Our target is the signal recognition particle 19 kDa protein from Methanococcoides burtonii: MREKGKLVIWPANLDKSRSRKGGRIISRKSSLEAPLLRELTAAAEKLNLNPEVEADKKYPRTWWESSGRILVDNNEAKTMVARKIAKTIKEARGG

We start from this antibody Fv: VH: QITLKESGPTLVKPTQTLTLTCTFSGFSVSDIGVVISWIRQPPGKALEWLALIDNRDDKRNNPSLKSRLTVTKDTSKNQVVLTMTNMDPVDTATYYCARDEDGEGFLYWGQGTLVTVSS VL: DIQMTQSPSSLSTSVGDRVTITCRASQGILSFLAWYQQKPGKAPKLLIYEVSNLQSGVASRFSGSGSGTDFTFTISSLQPEDVATYFCQQDLSLPITFGQGTKLEIK

Predicted complex (target, then binder):
């Protein structure tokens, strides 16, 4: 999904506990336990993706949670961006 | 067992269009997180990344080749197709398809197919 | 585009010797670096990903290190079956780019 010509990345996109219908777009092996918006933001900054944070946005399938989302540069396929963000978060968590 | 196999012509005349097909076994091109790249290697030279397509049908081409490249996916045949227009002798290379393994590099490669461009 | 420059371009040494190959990126690539082995007529084989992680089934004599722009690939004790071309690859940003390769031979 895209917004303002940028890529939209949700925590659900990287969440190991989510199904495809629940919003996950990378393999479970590549995914994270309970990814946080601040982790996505920090990873995107480290990757020079120029993130814009939208803290009040809710993923449709989990409307009861206010997960937020980030908008990042649209220079690569969304799947590849999501995997890089997940990898960067794993490294920050010590893993 | 995951396998990739390139198929297509081995000899192409200058100016013609090359069409190569990569056929997959052991996984579906529609599986979540699958990213397929085309990569070529001229004889004795470095590998050059050409293009990719992911399971979401997002496509990216090497800007050095501009609009010469088209990559498409045929889910029903479990295939990815590369089309490269206006072939020139400098495009003579072994062409590979490869699967990006969770952003950790290319673990699975096809055997490659040598395409010679000459009159 | 991020250029990957390897050194040396070729190397001839003896069985049992330590081999070191370096790879320099034209700009920082964090840890988005892999190493491959390629034998004549064959597709590349992934040896190391994320700078230092050994791919499953790869011999422990292979290792990698480095960060940022400077990376090193090492074979601790060269074996006859290690005769091949070795090259690095970055995937921080598109286009994905590869080093020109280092041809390794035994004296």
């Amino acid at each position: 999904m895209r917004e303002k010509g940028k890529l939209v990345i949700w925590p659900a996109n990287l969440d190991k506990s989510r199904s495809r219908k629940g919003g996950r777009i990378i393999s479970r092996k590549s995914s994270l336990e309970a990814p946080l918006l601040r982790e996505l933001t920090a990873a995107a900054e480290k990757l020079n993706l120029n993130p814009e944070v939208e803290a009040d946005k809710k993923y449709p399938r989990t409307w009861w949670e206010s997960s937020g989302r980030i908008l990042v540069d649209n220079n690569e396929a969304k799947t590849m961006v999501a995997r890089k963000i997940a990898k960067t978060i794993k490294e920050a968590r010590g893993g | 067992q995951i396998t990739l196999k390139e198929s297509g012509p081995t000899l192409v005349k200058p100016t013609q269009t090359l069409t190569l097909t990569c056929t997959f076994s052991g996984f579906s091109v529609s599986d979540i997180g699958v990213v397929i790249s085309w990569i070529r290697q001229p004889p004795g030279k470095a590998l050059e990344w050409l293009a990719l397509i992911d399971n979401r049908d997002d496509k990216r081409n090497n800007p050095s080749l501009k609009s010469r490249l088209t990559v498409t996916k045929d889910t029903s045949k479990n295939q990815v197709v590369l089309t490269m227009t206006n072939m020139d002798p400098v495009d003579t290379a072994t062409y590979y398809c490869a699967r990006d393994e969770d952003g950790e590099g290319f673990l699975y490669w096809g055997q490659g197919t040598l395409v010679t461009v000459s009159s | 585009d991020i250029q990957m420059t390897q050194s040396p371009s070729s190397l001839s040494t003896s069985v049992g010797d330590r081999v070191t190959i370096t790879c320099r990126a034209s700009q920082g690539i964090l840890s988005f670096l892999a190493w491959y082995q390629q034998k004549p007529g064959k597709a590349p084989k992934l040896l190391i990903y994320e700078v230092s992680n050994l791919q499953s089934g790869v011999a422990s004599r292979f290792s990698g290190s480095g960060s940022g722009t400077d990376f090193t690939f090492t074979i601790s004790s060269l074996q006859p079956e290690d005769v091949a071309t070795y090259f690095c690859q970055q995937d921080l940003s598109l286009p994905i780019t590869f080093g020109q390769g280092t041809k390794l031979e035994i004296k």

The site combines helical residues, including T79, M80, R83, K84 and K87, with loops around R20, I25 to S27 and N74 to A77. It is rich in positive charge. The heavy chain sits over the loops, T79, M80 and R83, while the light chain covers K84 and K87.

I label antibody residues heavy-chain or light-chain, numbered sequentially along each chain, and call the best design so far the template. Every structure and outcome here comes from computation, with nothing measured at the bench.

We begin with heavy-chain R56E, in CDR-H2, and this binder is predicted to be a weaker hit than the template. The arginine sits near a like charge, target K78. Glutamate removes that pairing and forms a salt bridge with target R20, so the local chemistry doesn't explain the result. Farther away, light-chain S31 loses its hydrogen bond to target E91.

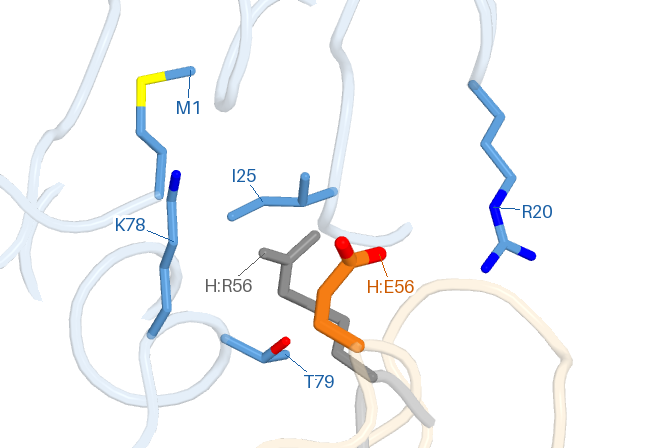
Heavy-chain R56E, with the old side chain gray, the new one orange, and target residues including R20, I25 and K78 blue. Each close-up shows one of several predicted models, with close polar atoms joined by dashes; some don't hold up in repeat predictions, and the text doesn't count them.

Next is heavy-chain I36V + light-chain D91Q. In silico, affinity improves slightly over the template. Heavy-chain position 36, in CDR-H1, has no steady target contact either way. In CDR-L3, light-chain position 91 gives up a backbone hydrogen bond to target K84 and now only grazes it. Meanwhile, light-chain S31 gains a hydrogen bond to target K87 and light-chain L94 reaches target M80, so the benefit may be indirect. We carry both replacements forward.

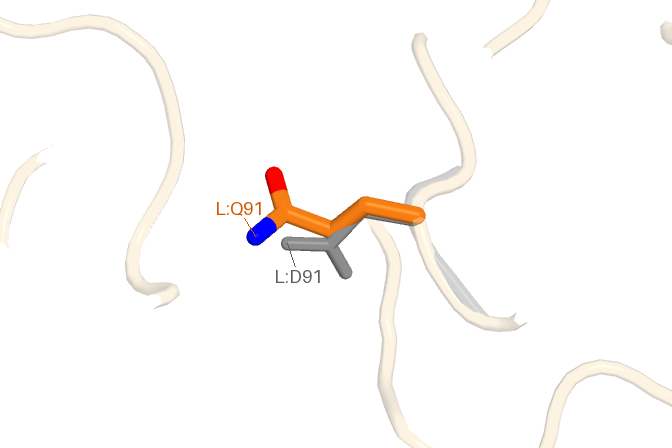
Light-chain D91Q, with no target residue near enough to draw.

With heavy-chain R60F, in CDR-H2, predicted binding stays put. Arginine hydrogen-bonds to target N74 and the E76 backbone, whereas phenylalanine simply rests against target N75. Removing a positive charge near target R2 may offset the lost bonds. We keep the arginine.

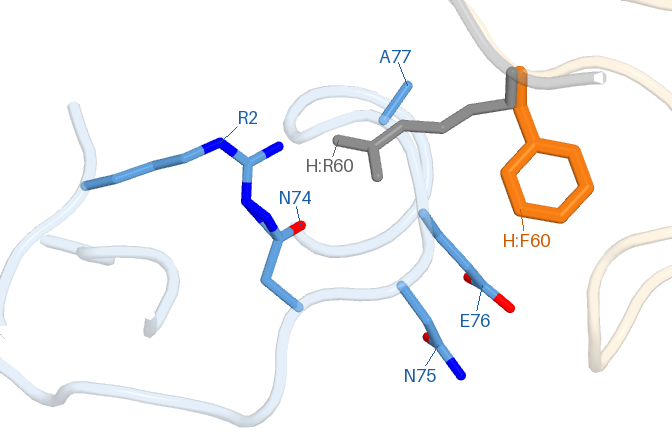
Heavy-chain R60F beside target R2 and N74 to A77.

The binder with heavy-chain D102F, in CDR-H3, is a far weaker predicted hit. Aspartate hydrogen-bonds to target S27 and S30 and pairs with target K29. A phenyl ring can do none of that, which probably explains the drop, although the variant cannot be placed reliably on the target.

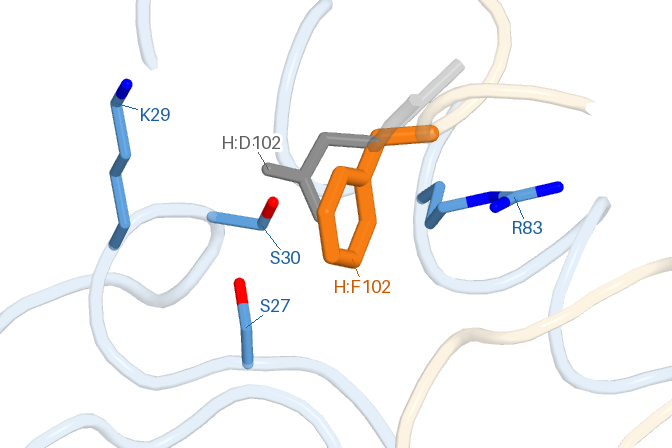
Heavy-chain D102F with target S27, K29, S30 and R83.

Now take heavy-chain G33D + heavy-chain E104L + light-chain L94N. Computed affinity is on par with the template. The new CDR-H1 aspartate hydrogen-bonds to target S27 and pairs with target R83. However, heavy-chain D102 lets go of target S27 and K29, and the new CDR-H3 leucine cannot keep glutamate's salt bridge to K29. The light-chain asparagine trades contact with target M80 for a bond to the target's N75 backbone. Gains and losses seem to cancel, and the template stands.

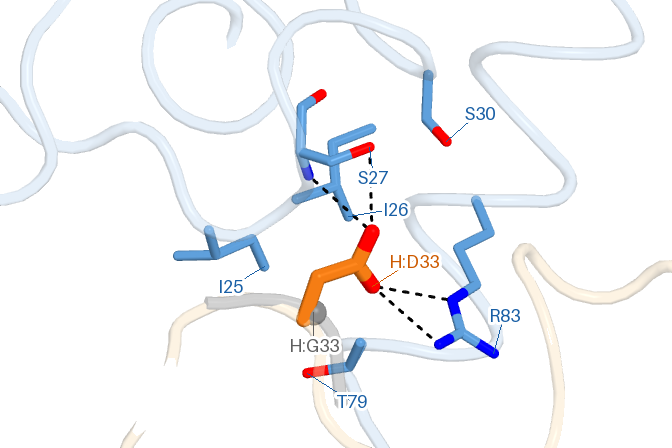
Heavy-chain G33D among target residues including I26, S27 and R83.

What happens with heavy-chain E101G + light-chain L33F + light-chain Q91E? Predicted binding goes up, yet none of these residues makes much contact. The CDR-H3 glycine brushes target K29, the CDR-L1 phenylalanine has no steady partner on the target, and the glutamate only grazes target K84. Elsewhere, light-chain E50 gains a salt bridge to target K87, while heavy-chain D102 loses one to target K29. The loops may settle differently, but we cannot credit any single replacement. All three enter the template.

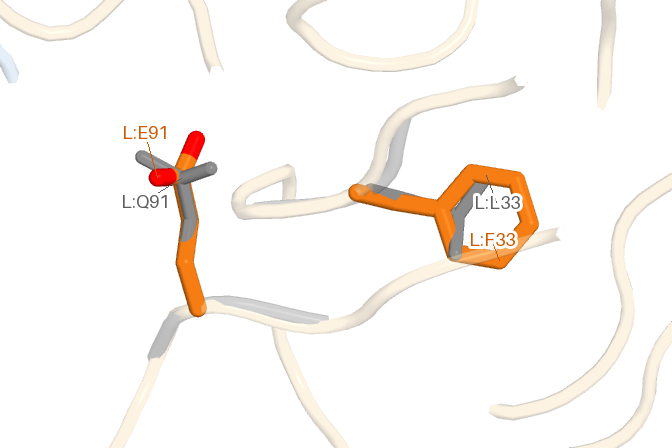
Light-chain Q91E and L33F, with no target residue within drawing range.

Heavy-chain V35Y + D54T gives a much weaker hit in the prediction. The CDR-H1 valine lies against target T79 and M80, and the CDR-H2 aspartate hydrogen-bonds to that same threonine. Tyrosine shifts to target M80 and R83, while the new threonine scarcely reaches the target. Loosening the hold on T79 from both positions is a plausible cause.

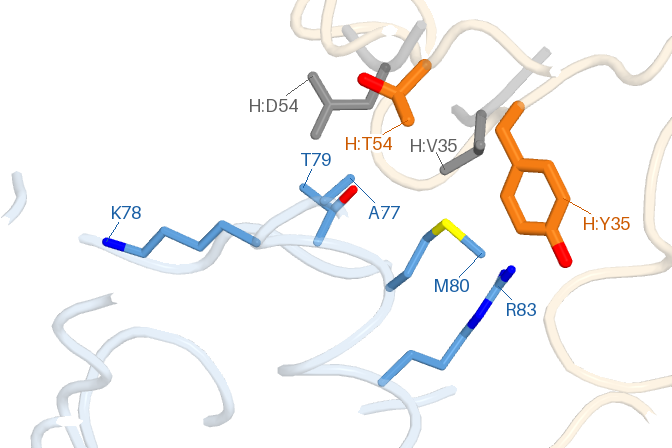
Heavy-chain V35Y and D54T with target A77 to M80 and R83.

For heavy-chain I32W + R56S, modelled affinity declines sharply relative to the template. The CDR-H1 isoleucine nestles against target R20, I25 and I26, and in this template the arginine also leans on I25. Tryptophan lies along target S19, R20 and R24 instead, and serine makes almost no contact. Losing the packing on those target isoleucines may be the cost, though we cannot divide the blame.

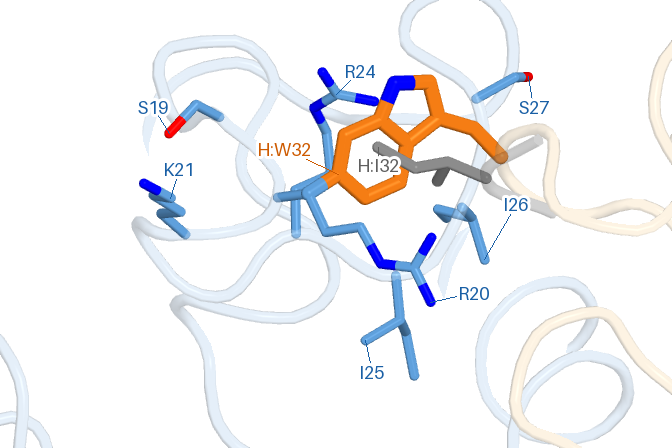
Heavy-chain I32W with target residues including S19, R20, R24, I25 and I26.

With heavy-chain D54F + D102W + G103Q, predicted binding goes down a long way. The aspartates hydrogen-bond to target T79, S27 and S30, and the CDR-H3 glycine skims target R83. The variant has no trustworthy pose, so its new contacts are unknown. Still, the result fits the idea that large aromatics suit these polar spots poorly.

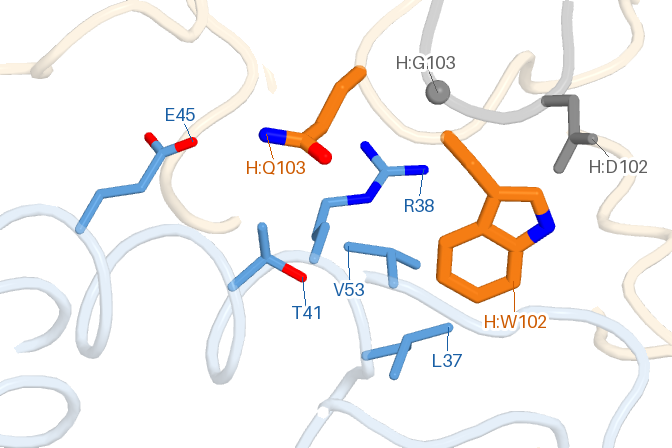
Heavy-chain D102W and G103Q, with the old binder overlaid on the new pose, near target L37, R38, T41, E45 and V53.

The binder with heavy-chain D100E + D102E + E104S, all in CDR-H3, is predicted to be a comparable hit. Heavy-chain E100 keeps the salt bridge to target R83, and heavy-chain E102 keeps hydrogen bonds to target S27 and S30. Serine gives up the salt bridge to target K29. At the first two positions, the carboxylate apparently matters more than side-chain length. The template is unchanged.

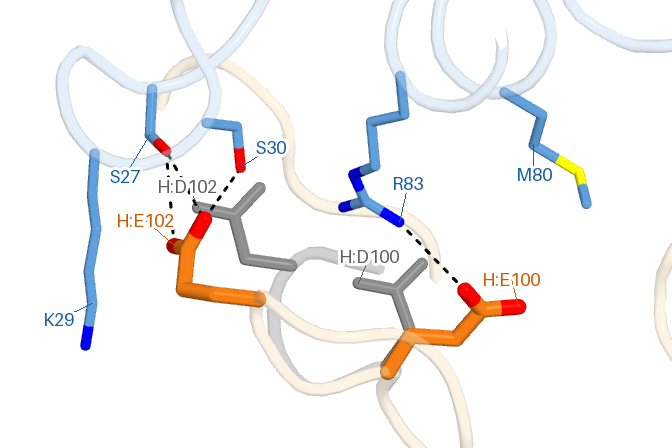
Heavy-chain D100E and D102E with target S27, K29, S30, M80 and R83.

For heavy-chain R56T + R60L, affinity declines in silico. Threonine still touches target I25, and leucine covers target N75 to A77, but without arginine's hydrogen bonds. Light-chain L94 also loses its backbone bond to target E76. Since phenylalanine is tolerated at heavy-chain position 60, losing that arginine's bonds is unlikely to be the whole explanation.

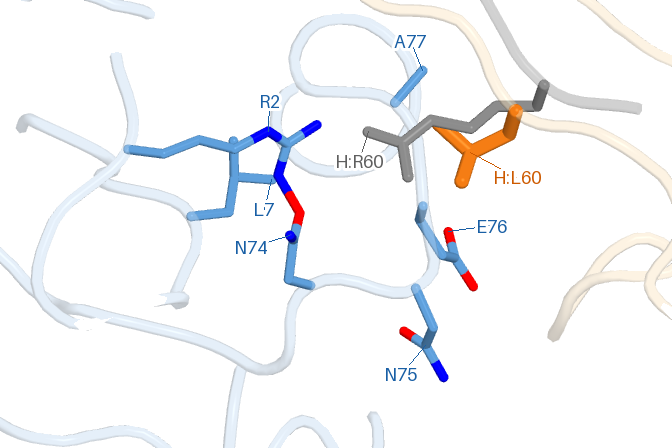
Heavy-chain R60L beside target R2, L7 and N74 to A77.

With heavy-chain G33T + V35W + D58I, expected binding falls steeply. In the template, the glycine backbone bonds to target R83, valine meets target T79 and M80, and the CDR-H2 aspartate engages target R2 and the K78 backbone. No dependable pose emerges for the variant. Crowding in CDR-H1 and the lost aspartate bonds are both possible causes.

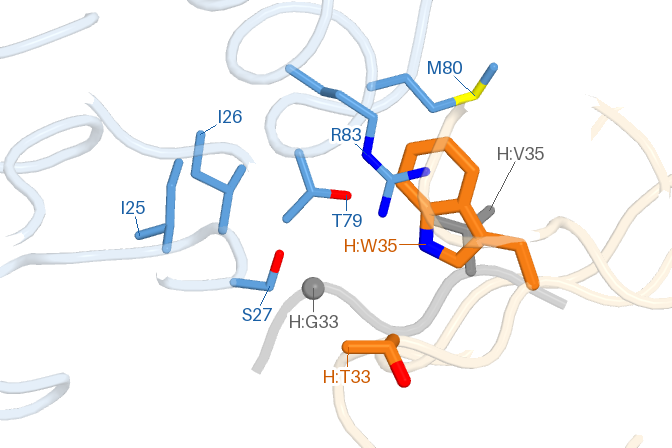
Heavy-chain V35W and G33T with target I25 to S27, T79, M80 and R83.

Heavy-chain R60K + light-chain E91W + light-chain L94N is modelled as a hit comparable to the template. Tryptophan spreads across target M80, K84 and K87. In exchange, lysine loses arginine's hydrogen bonds to target N74 and E76, and asparagine hardly reaches that loop. More contact on the helix may balance less on the loop, and we adopt none of these replacements.

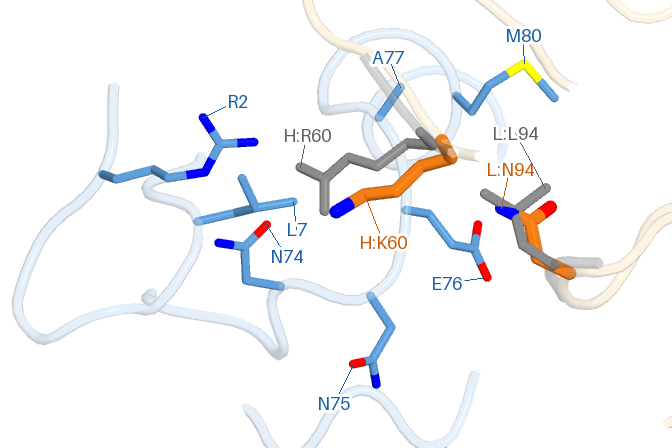
Heavy-chain R60K and light-chain L94N with target residues including N74 to A77 and M80.

The heavy-chain N55D variant's computed affinity is level with the template's. This CDR-H2 asparagine only brushes target R20 and T79, while aspartate forms a salt bridge with R20. The cost of pulling water away from the charges may cancel their attraction. The asparagine stays.

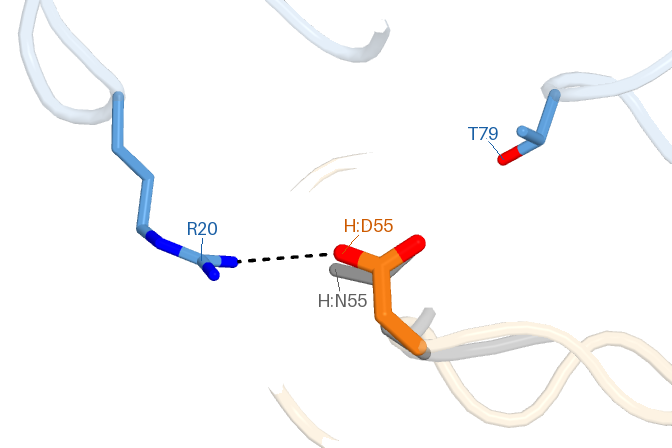
Heavy-chain N55D with target R20 and T79.

With heavy-chain V35I, predicted binding goes up slightly. Isoleucine meets target T79 and M80 just as valine does, and its extra carbon may fill the space a little better. Around it, heavy-chain D102 gains a salt bridge to target R83, and light-chain L94 regains target M80 as heavy-chain L52 leaves it. We keep this replacement.

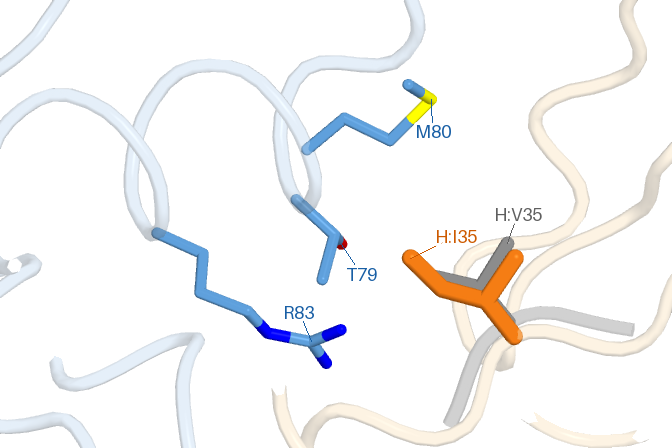
Heavy-chain V35I with target T79, M80 and R83.

Our best design therefore carries heavy-chain V35I + I36V + E101G and light-chain L33F + D91E, and is predicted to bind far better than the start. Here is its sequence: VH: QITLKESGPTLVKPTQTLTLTCTFSGFSVSDIGVIVSWIRQPPGKALEWLALIDNRDDKRNNPSLKSRLTVTKDTSKNQVVLTMTNMDPVDTATYYCARDGDGEGFLYWGQGTLVTVSS VL: DIQMTQSPSSLSTSVGDRVTITCRASQGILSFFAWYQQKPGKAPKLLIYEVSNLQSGVASRFSGSGSGTDFTFTISSLQPEDVATYFCQQELSLPITFGQGTKLEIK

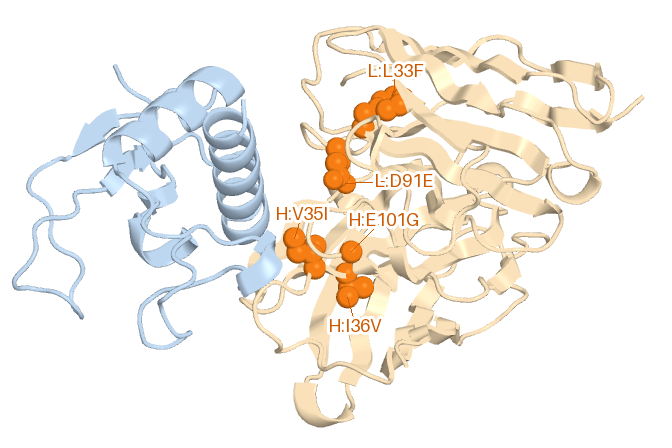
The whole final complex, with the target pale blue, the binder pale orange, and side chains that differ from the start as orange spheres.

So what does this target want? The predictions favor branched aliphatic side chains in CDR-H1: heavy-chain I32 against target I25 and I26, and heavy-chain I35 against target T79 and M80. They favor carboxylates at heavy-chain 100 and 102, facing target R83, S27 and S30, and keeping heavy-chain D54 and D58 for hydrogen bonds to target T79 and the K78 backbone. Heavy-chain R56 is worth retaining despite the nearby positive charge, since every variant without it fares worse, while heavy-chain position 60 is more forgiving.

In the favored design, light-chain S31, F32 and E50 supply hydrogen bonds, aromatic packing and a salt bridge around target K87, while the backbones of light-chain L92 and L94 hold target K84 and E76.

The predictions argue against aromatics at heavy-chain 102, and probably at heavy-chain 32, 35 and 54, where we see them only in combinations. They also warn against trusting a new salt bridge alone, because the gains here come with one modest increase in size and with replacements that scarcely touch the target.